Interviewer: The target is a HicA family toxin from a type II toxin-antitoxin system of Bacillota, possibly one domain of it. Its sequence is: MPHYEKLYRKMKNNPKDVRFEDLEKLMTRVGGFETLPGKGDHVVFVHPDTGVQITVDTRGKRKPLKRYIVNDCLKLFDELNPDFGKEE

The binder is a nanobody, starting from: QLQLVESGGGLVQAGGSLRLSCTASGSNYNMGWFRQGPGKEREFVASISAGGDDIYYVDSVKGRFTISRDNAKNTLYLQMNSLKSEDTAVYYCAAAEASTIVRYDHWGKGTRVTVSS

In silico complex, binder last:
């Protein structure tokens, strides 16, 4: 998974420059989340094993996500995948 | 103090159906069903948002189970069709306060479902 470790580190280091497509790749392909459609521009990430969910305002998918959205998603990713990357 | 009370569990033959209910003492909660089979950890089954718009199922029950809610009665339902022996479990109703992050903090005592061959 070296490709996704690189993606993860880029997001951790620069959360203000993250678009939905990249967050979705990390959350779904590694994080164990699936997506549900939300209202308007919102998408819900759901973790099927735990039922944990987070609603994300995608901002039309063309603009970078707001930093707090990226940070909240990465917090959940870390909680549910504590061994990923093996380094803080 | 949110109270959750499940009902509707029982013994049913494979291929059969059951409808579980969960009555909540309050409103405005995201709600879900979890289950714990013999010798297994508790697992997520299905969820529905407080408004009823966002519904999710674990893959193993898709097409067979239907989650719904009646907010006028503060009641959550799980219609279980085409039951299989692996669906045997204690089923728990769970609730989470409405927020952008949903973590299930409130749990019922469970209702037992046994699917016989």
């Amino acid at each position: 998974m070296p490709h996704y470790e690189k993606l993860y580190r880029k997001m951790k280091n620069n959360p203000k420059d993250v678009r939905f497509e990249d967050l979705e790749k990390l959350m779904t392909r590694v994080g164990g989340f699936e997506t549900l459609p939300g209202k308007g521009d919102h998408v819900v990430f759901v973790h099927p094993d735990t039922g944990v969910q987070i609603t994300v305002d995608t901002r039309g998918k063309r603009k970078p996500l707001k930093r707090y959205i990226v940070n909240d998603c990465l917090k959940l990713f870390d909680e549910l995948n504590p061994d990923f990357g093996k380094e803080e | 103090q949110l109270q959750l009370v499940e009902s509707g569990g029982g013994l049913v033959q494979a291929g059969g159906s059951l409808r579980l209910s969960c009555t909540a003492s309050g409103s405005n909660y995201n709600m879900g069903w979890f289950r714990q089979g013999p010798g297994k950890e508790r697992e997520f089954v299905a969820s529905i948002s407080a408004g009823g718009d966002d519904i999710y199922y674990v893959d193993s029950v898709k097409g067979r189970f239907t989650i719904s809610r009646d907010n006028a009665k503060n009641t959550l339902y799980l219609q279980m069709n085409s039951l299989k022996s692996e669906d045997t479990a204690v089923y728990y109703c769970a609730a989470a306060e409405a927020s952008t992050i949903v973590r299930y903090d409130h749990w019922g005592k469970g209702t037992r479902v046994t699917v016989s061959s």

Where does it sit?

Designer: Across the target's strands between Glu34 and Thr55, the loop from Pro48 to Thr50, and a helical face bearing Asp72, Leu76 and Glu79. Numbering is sequential along each chain, with no antibody scheme. All structures and binding effects here are computed, not measured. Each step edits the parent, the best design so far.

Interviewer: What happens with Gly51 to Asp and Ile55 to Tyr?

Designer: The binder's Gly51 has no steady contact, and Ile55 only grazes target Leu36. Predicted binding is stronger, so this becomes the parent. Asp51 forms a salt bridge with target Lys39, Tyr55 stays peripheral, and binder Phe44 gains contact with target Thr50. The charge pair may help, but this step doesn't separate the edits.

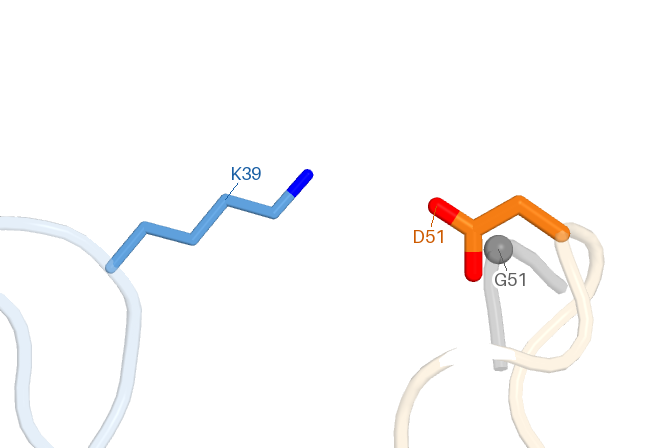
Gly51 to Asp beside target Lys39, with the old residue gray, the new orange and the target's blue. These views use one predicted model apiece and draw its polar contacts as dashes; a bond that most other predictions lack is treated as absent in the text.

Interviewer: And Ile101 to Met?

Designer: Ile101 rests against target Ile54, Asp72 and Leu76. Predicted binding is about the same, and the parent stays. Methionine loses Ile54 but keeps the other two, so a flexible hydrophobic chain seems tolerable here.

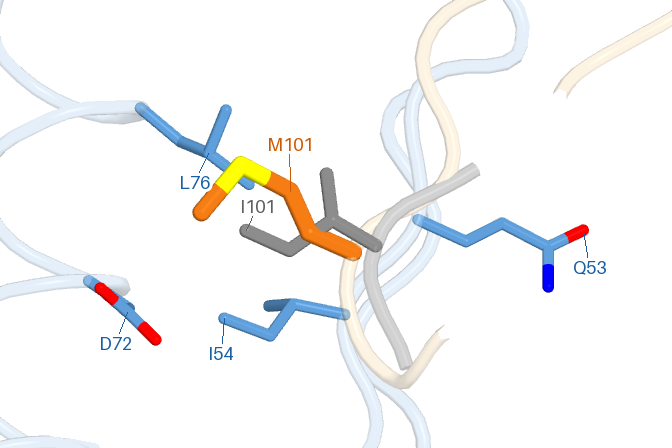
Ile101 to Met, with target Ile54, Asp72 and Leu76.

Interviewer: What about Val102 to Leu with Arg103 to Asn?

Designer: Val102 lies against target Gln53, their backbones hydrogen-bonded, while Arg103 forms a salt bridge with target Glu79. The variant is predicted to bind far worse and is dropped. It has no reliable placement on the target. Losing the charge is a plausible cause, though either edit could contribute.

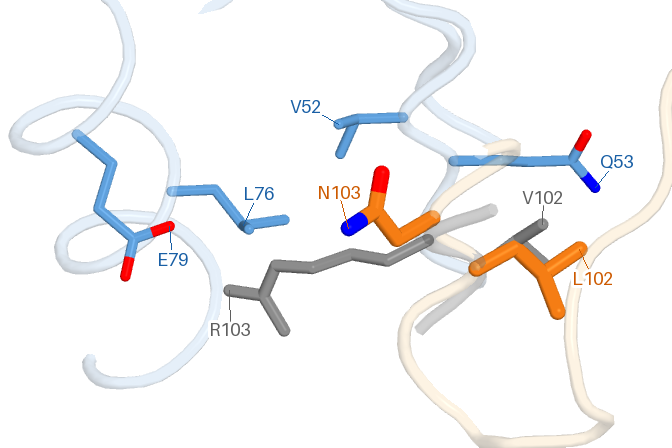
Val102 to Leu and Arg103 to Asn, with target Gln53 and Glu79.

Interviewer: Arg103 to Lys?

Designer: This replaces the arginine paired with target Glu79. It comes out ahead in the prediction and is carried forward. Lysine keeps the salt bridge and also contacts target Val52. Its slimmer chain probably fits against the valine while still delivering the charge.

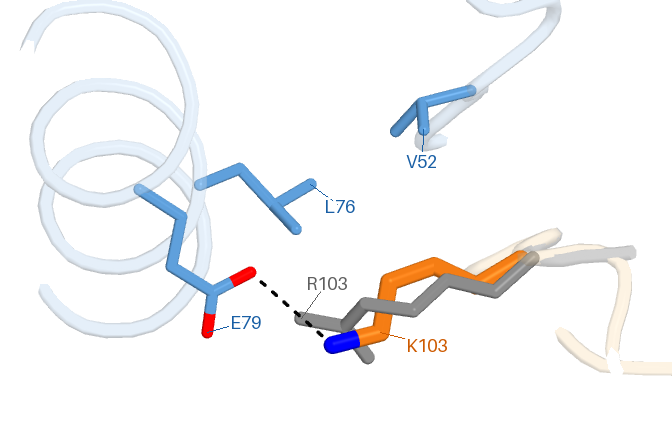
Arg103 to Lys, with target Val52, Leu76 and Glu79.

Interviewer: Val102 to Ile together with Lys103 to Leu?

Designer: Val102 pairs with target Gln53, and Lys103 meets target Val52 and Glu79. Predicted binding is much weaker, so neither edit stays. The Gln53 and Val52 contacts survive, but the Glu79 bridge goes, as does binder Asp51's bridge to target Lys39. Those lost charge pairs may explain it.

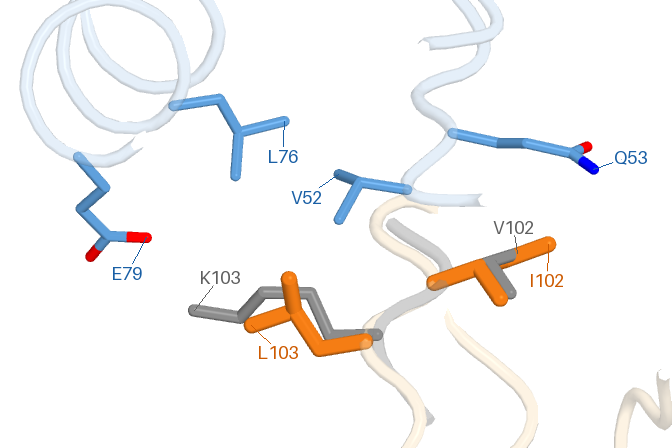
Val102 to Ile and Lys103 to Leu, with target Val52, Gln53 and Glu79.

Interviewer: How about Tyr56 to Phe with Val102 to Ile?

Designer: Tyr56 hydrogen-bonds to target Glu34 and lies against it, Leu36, Val46 and Pro48; Val102 pairs with target Gln53. This is expected to be a much weaker binder and is set aside. Both positions keep their packing, but phenylalanine lacks the hydroxyl for Glu34, and binder Asp51 loses its bridge. The hydroxyl may matter, though Ile102 could share the blame.

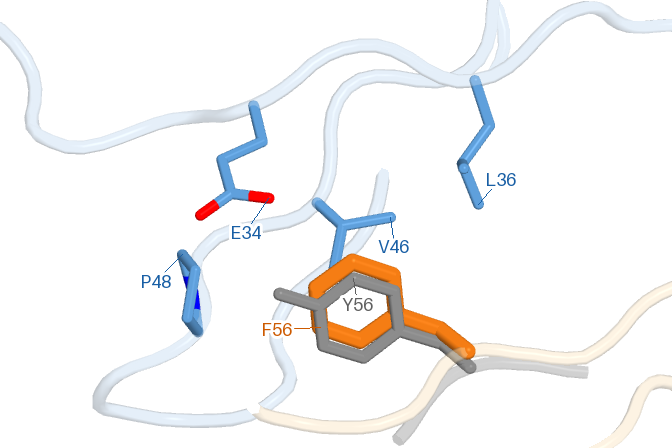
Tyr56 to Phe, with target Glu34, Leu36, Val46 and Pro48.

Interviewer: Ile101 to Tyr?

Designer: The isoleucine touches target Ile54, Asp72 and Leu76. The edit is expected to reduce affinity sharply, and the parent stands. Tyrosine reaches the same residues, but binder Thr100 loses its backbone hydrogen bond to target Thr55, and binder Tyr56 leaves target Pro48. The bulky ring probably shifts the nanobody.

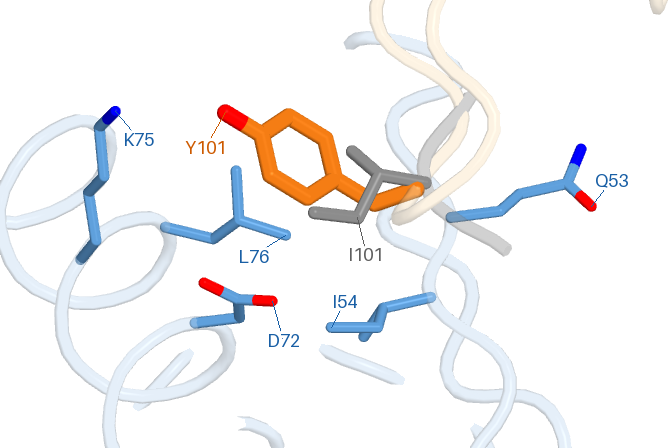
Ile101 to Tyr, with target Ile54, Asp72 and Leu76.

Interviewer: What does Asp53 to Trp do?

Designer: In this parent, Asp53 only brushes target Lys39. The prediction comes out roughly level, so aspartate remains. Tryptophan lies against that lysine, but added contact apparently isn't enough for a gain.

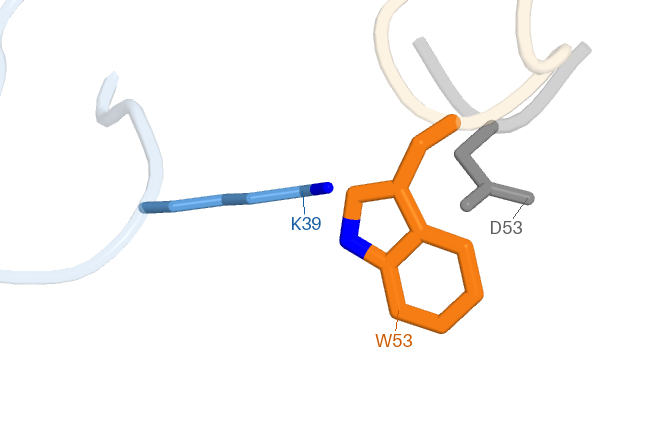
Asp53 to Trp, with target Lys39.

Interviewer: Lys103 to Ile?

Designer: Lys103 touches target Val52 and bridges to Glu79. The variant is predicted to bind worse and isn't kept. Isoleucine holds only Val52, suggesting that hydrophobic contact cannot replace the charge pair.

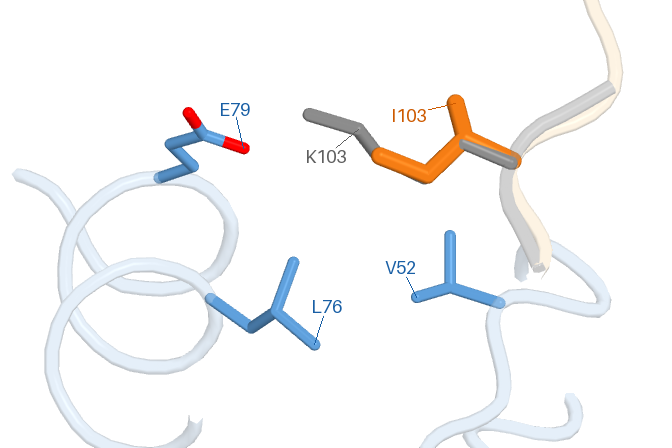
Lys103 to Ile, with target Val52, Leu76 and Glu79.

Interviewer: And Tyr104 to Arg?

Designer: Tyr104 sits against target Gly51. The variant falls far behind in the prediction, so tyrosine stays. No dependable binding arrangement emerges. Glycine leaves the backbone exposed, which may suit a flat ring better than a flexible, charged chain.

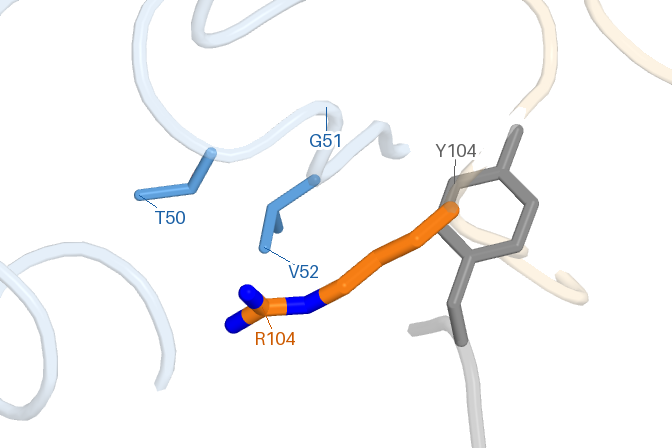
Tyr104 to Arg, with target Thr50, Gly51 and Val52.

Interviewer: What about Lys103 to Leu alone?

Designer: The lysine's partners are target Val52 and Glu79. Predicted binding is far weaker, and the parent is retained. The placement is too uncertain to read contacts from, but leucine cannot form a salt bridge. This edit evidently needs no change at binder position 102 to be costly.

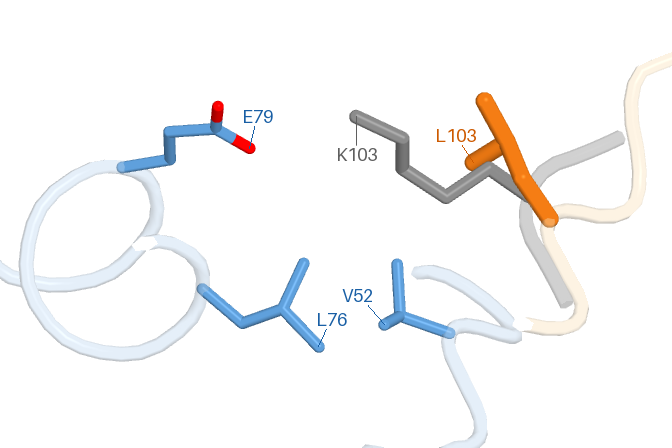
Lys103 to Leu, with target Val52, Leu76 and Glu79.

Interviewer: Asp51 to Trp with Ile101 to Arg?

Designer: Asp51 pairs with target Lys39, and Ile101 rests on target Ile54, Asp72 and Leu76. Together the edits are expected to reduce affinity greatly, and both are dropped. The nanobody finds no convincing position. Removing a charge pair or putting a charge on a largely hydrophobic patch could each be responsible.

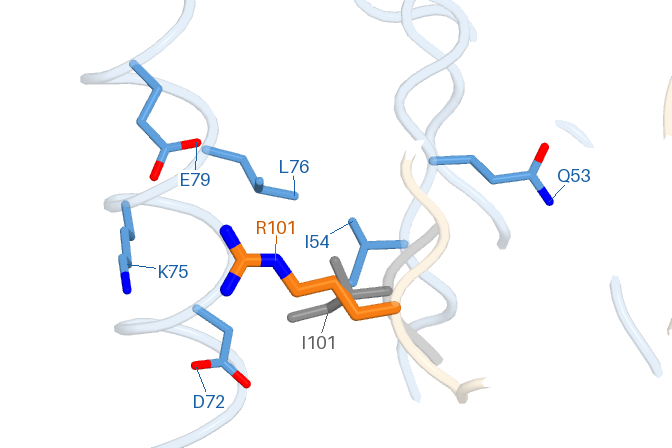
Ile101 to Arg, with target Ile54, Asp72 and Leu76.

Interviewer: Tyr56 to Lys with Tyr104 to His?

Designer: Tyr56 covers target Glu34, Leu36, Val46 and Pro48, and Tyr104 covers target Gly51. This is predicted to bind much worse, so both tyrosines remain. The modelled complex is unreliable. Lost aromatic surface may be the reason, but neither edit is isolated.

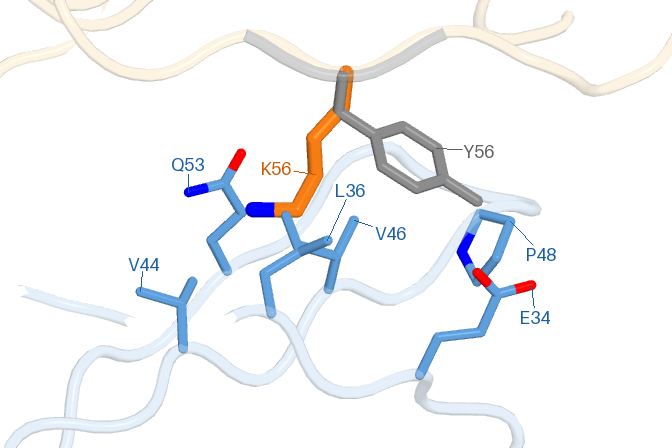
Tyr56 to Lys laid onto the parent's pose, with target Glu34, Leu36, Val46 and Pro48.

Interviewer: How do Ala98 to Ser and Lys103 to Arg fare?

Designer: Ala98 has no stable partner, while Lys103 meets target Val52 and Glu79. The pair comes out behind in the prediction and is discarded. Ser98 makes no steady contact either, and arginine keeps Glu79 but loses Val52. That fits the earlier preference for lysine, without clearing the serine.

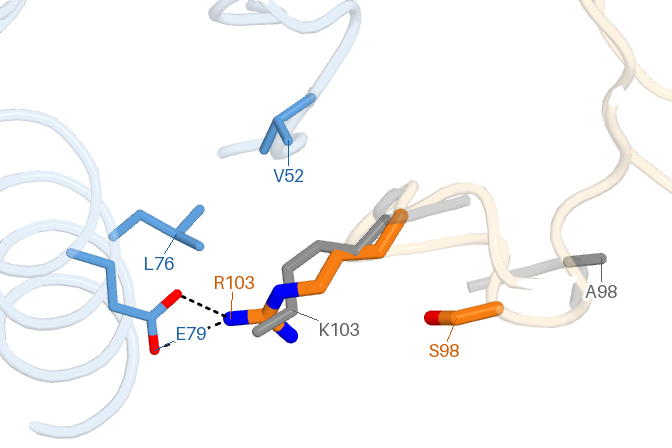
Lys103 to Arg and Ala98 to Ser, with target Val52, Leu76 and Glu79.

Interviewer: Tyr56 to Arg?

Designer: The tyrosine bonds to target Glu34 and lies over Leu36, Val46 and Pro48. The variant is expected to be a far weaker binder, leaving the parent unchanged. It cannot be placed with confidence. Arginine could in principle pair with Glu34, but probably replaces the ring poorly on that hydrophobic surface.

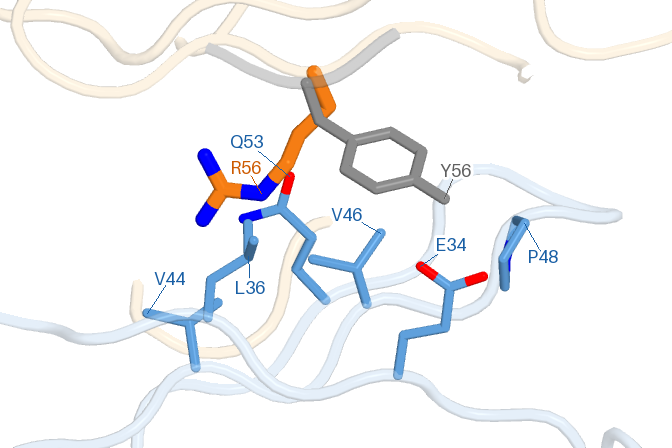
Tyr56 to Arg laid onto the parent's pose, with target Glu34, Leu36, Val46 and Pro48.

Interviewer: And Asp54 to Leu?

Designer: Asp54 makes no lasting contact with the target. The edit is expected to enhance affinity and joins the parent. Leucine settles against target Leu36 and Val44, nonpolar side chains that likely suit it better than they suit a carboxylate.

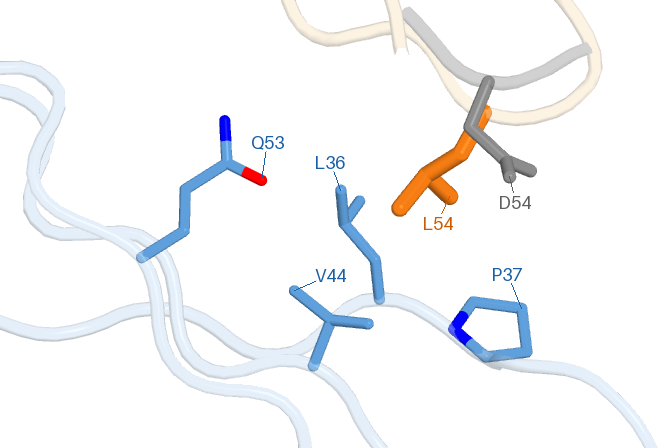
Asp54 to Leu, with target Leu36, Pro37 and Val44.

Interviewer: What about taking Tyr55 back to Ile?

Designer: Tyr55 only skims target Leu36. Predicted binding is essentially unchanged, and tyrosine stays. Isoleucine is equally peripheral. This suggests that Asp51 supplies the first step's gain, although the parent now differs elsewhere.

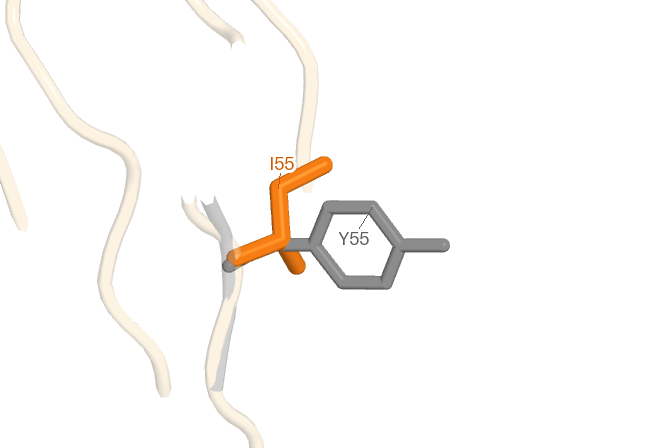
Tyr55 to Ile, with no target residue close enough to draw.

Interviewer: Lys103 to Leu on this parent?

Designer: Lys103 still engages target Val52 and Glu79. The variant is predicted to bind far worse and is not adopted. Leucine keeps Val52 without the bridge, and binder Asp53 gains packing against target Lys39. The missing charge again looks like the cause.

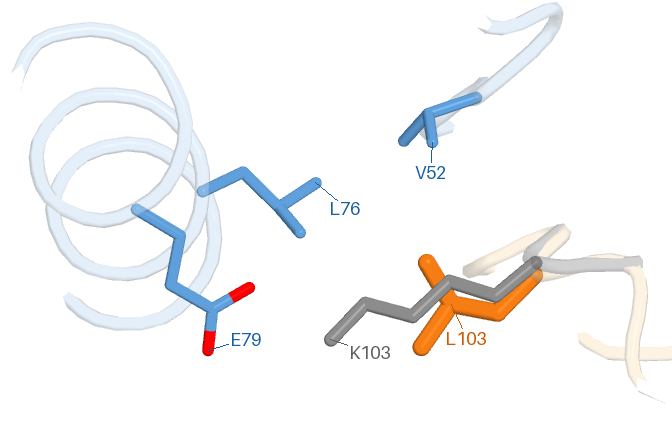
Lys103 to Leu, with target Val52, Leu76 and Glu79.

Interviewer: Ser47 to Tyr with Tyr56 to Phe?

Designer: Ser47 hydrogen-bonds to target Gln53; Tyr56 bonds to target Glu34 and covers Leu36, Val46 and Pro48. The pair comes out far behind in the prediction, so the parent holds. Both hydrogen bonds vanish. Tyr47 leans on target Gln53, and Phe56 now touches target Leu36, Val44, Val46 and Gln53. Binder Phe34 gains target Gly51, but binder Leu54 loses both partners and binder Phe44 loses target Thr50. The rearranged packing seems not to repay these losses, and either edit could drive it.

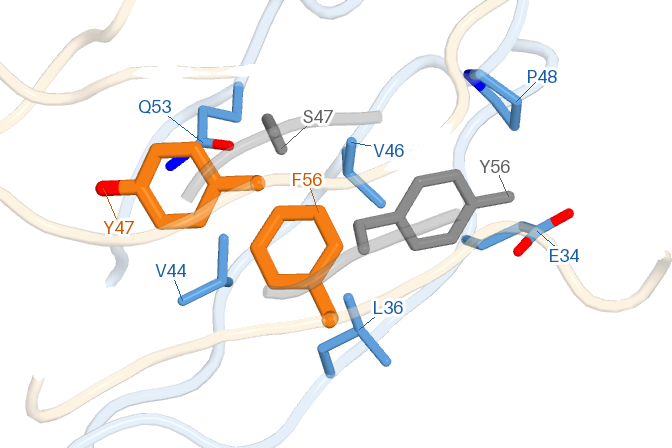
Tyr56 to Phe and Ser47 to Tyr, with target Glu34, Leu36, Val44 and Gln53.

Interviewer: Which design is best overall?

Designer: The one carrying Gly51 to Asp, Asp54 to Leu, Ile55 to Tyr and Arg103 to Lys. Its interface is confidently modelled, and its predicted binding is far stronger than the start's. Its sequence is: QLQLVESGGGLVQAGGSLRLSCTASGSNYNMGWFRQGPGKEREFVASISADGDLYYYVDSVKGRFTISRDNAKNTLYLQMNSLKSEDTAVYYCAAAEASTIVKYDHWGKGTRVTVSS

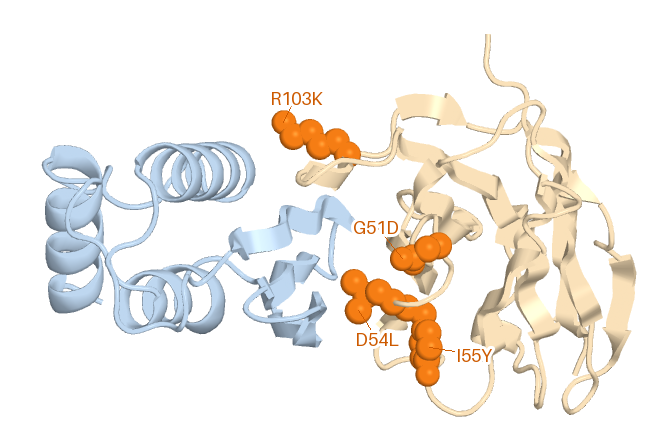
The final complex, target pale blue and binder pale orange, with side chains that differ from the start as orange spheres.

Interviewer: So what does this target want from a binder?

Designer: The predictions favor hydrophobic packing flanked by matched charges. Binder position 103 does best with lysine, reaching target Val52 and Glu79, while binder Asp51 and Asp53 both pair with target Lys39 in the final model. Position 54 favors leucine against target Leu36 and Val44, and 101 suits isoleucine or methionine. Tyrosine is favored at 56, offering a ring plus a hydroxyl for target Glu34, and at 104, over target Gly51. The best design also retains backbone bonds from Thr100 and Val102 to target Thr55 and Gln53, Ser47's hydrogen bond, and Phe34 and Phe44 against the target's loop.

Binder positions 53 and 55 tolerate the alternatives tried. The predictions disfavor removing the charge at 103, putting tyrosine at 101, and trading the rings at 56 or 104 for arginine.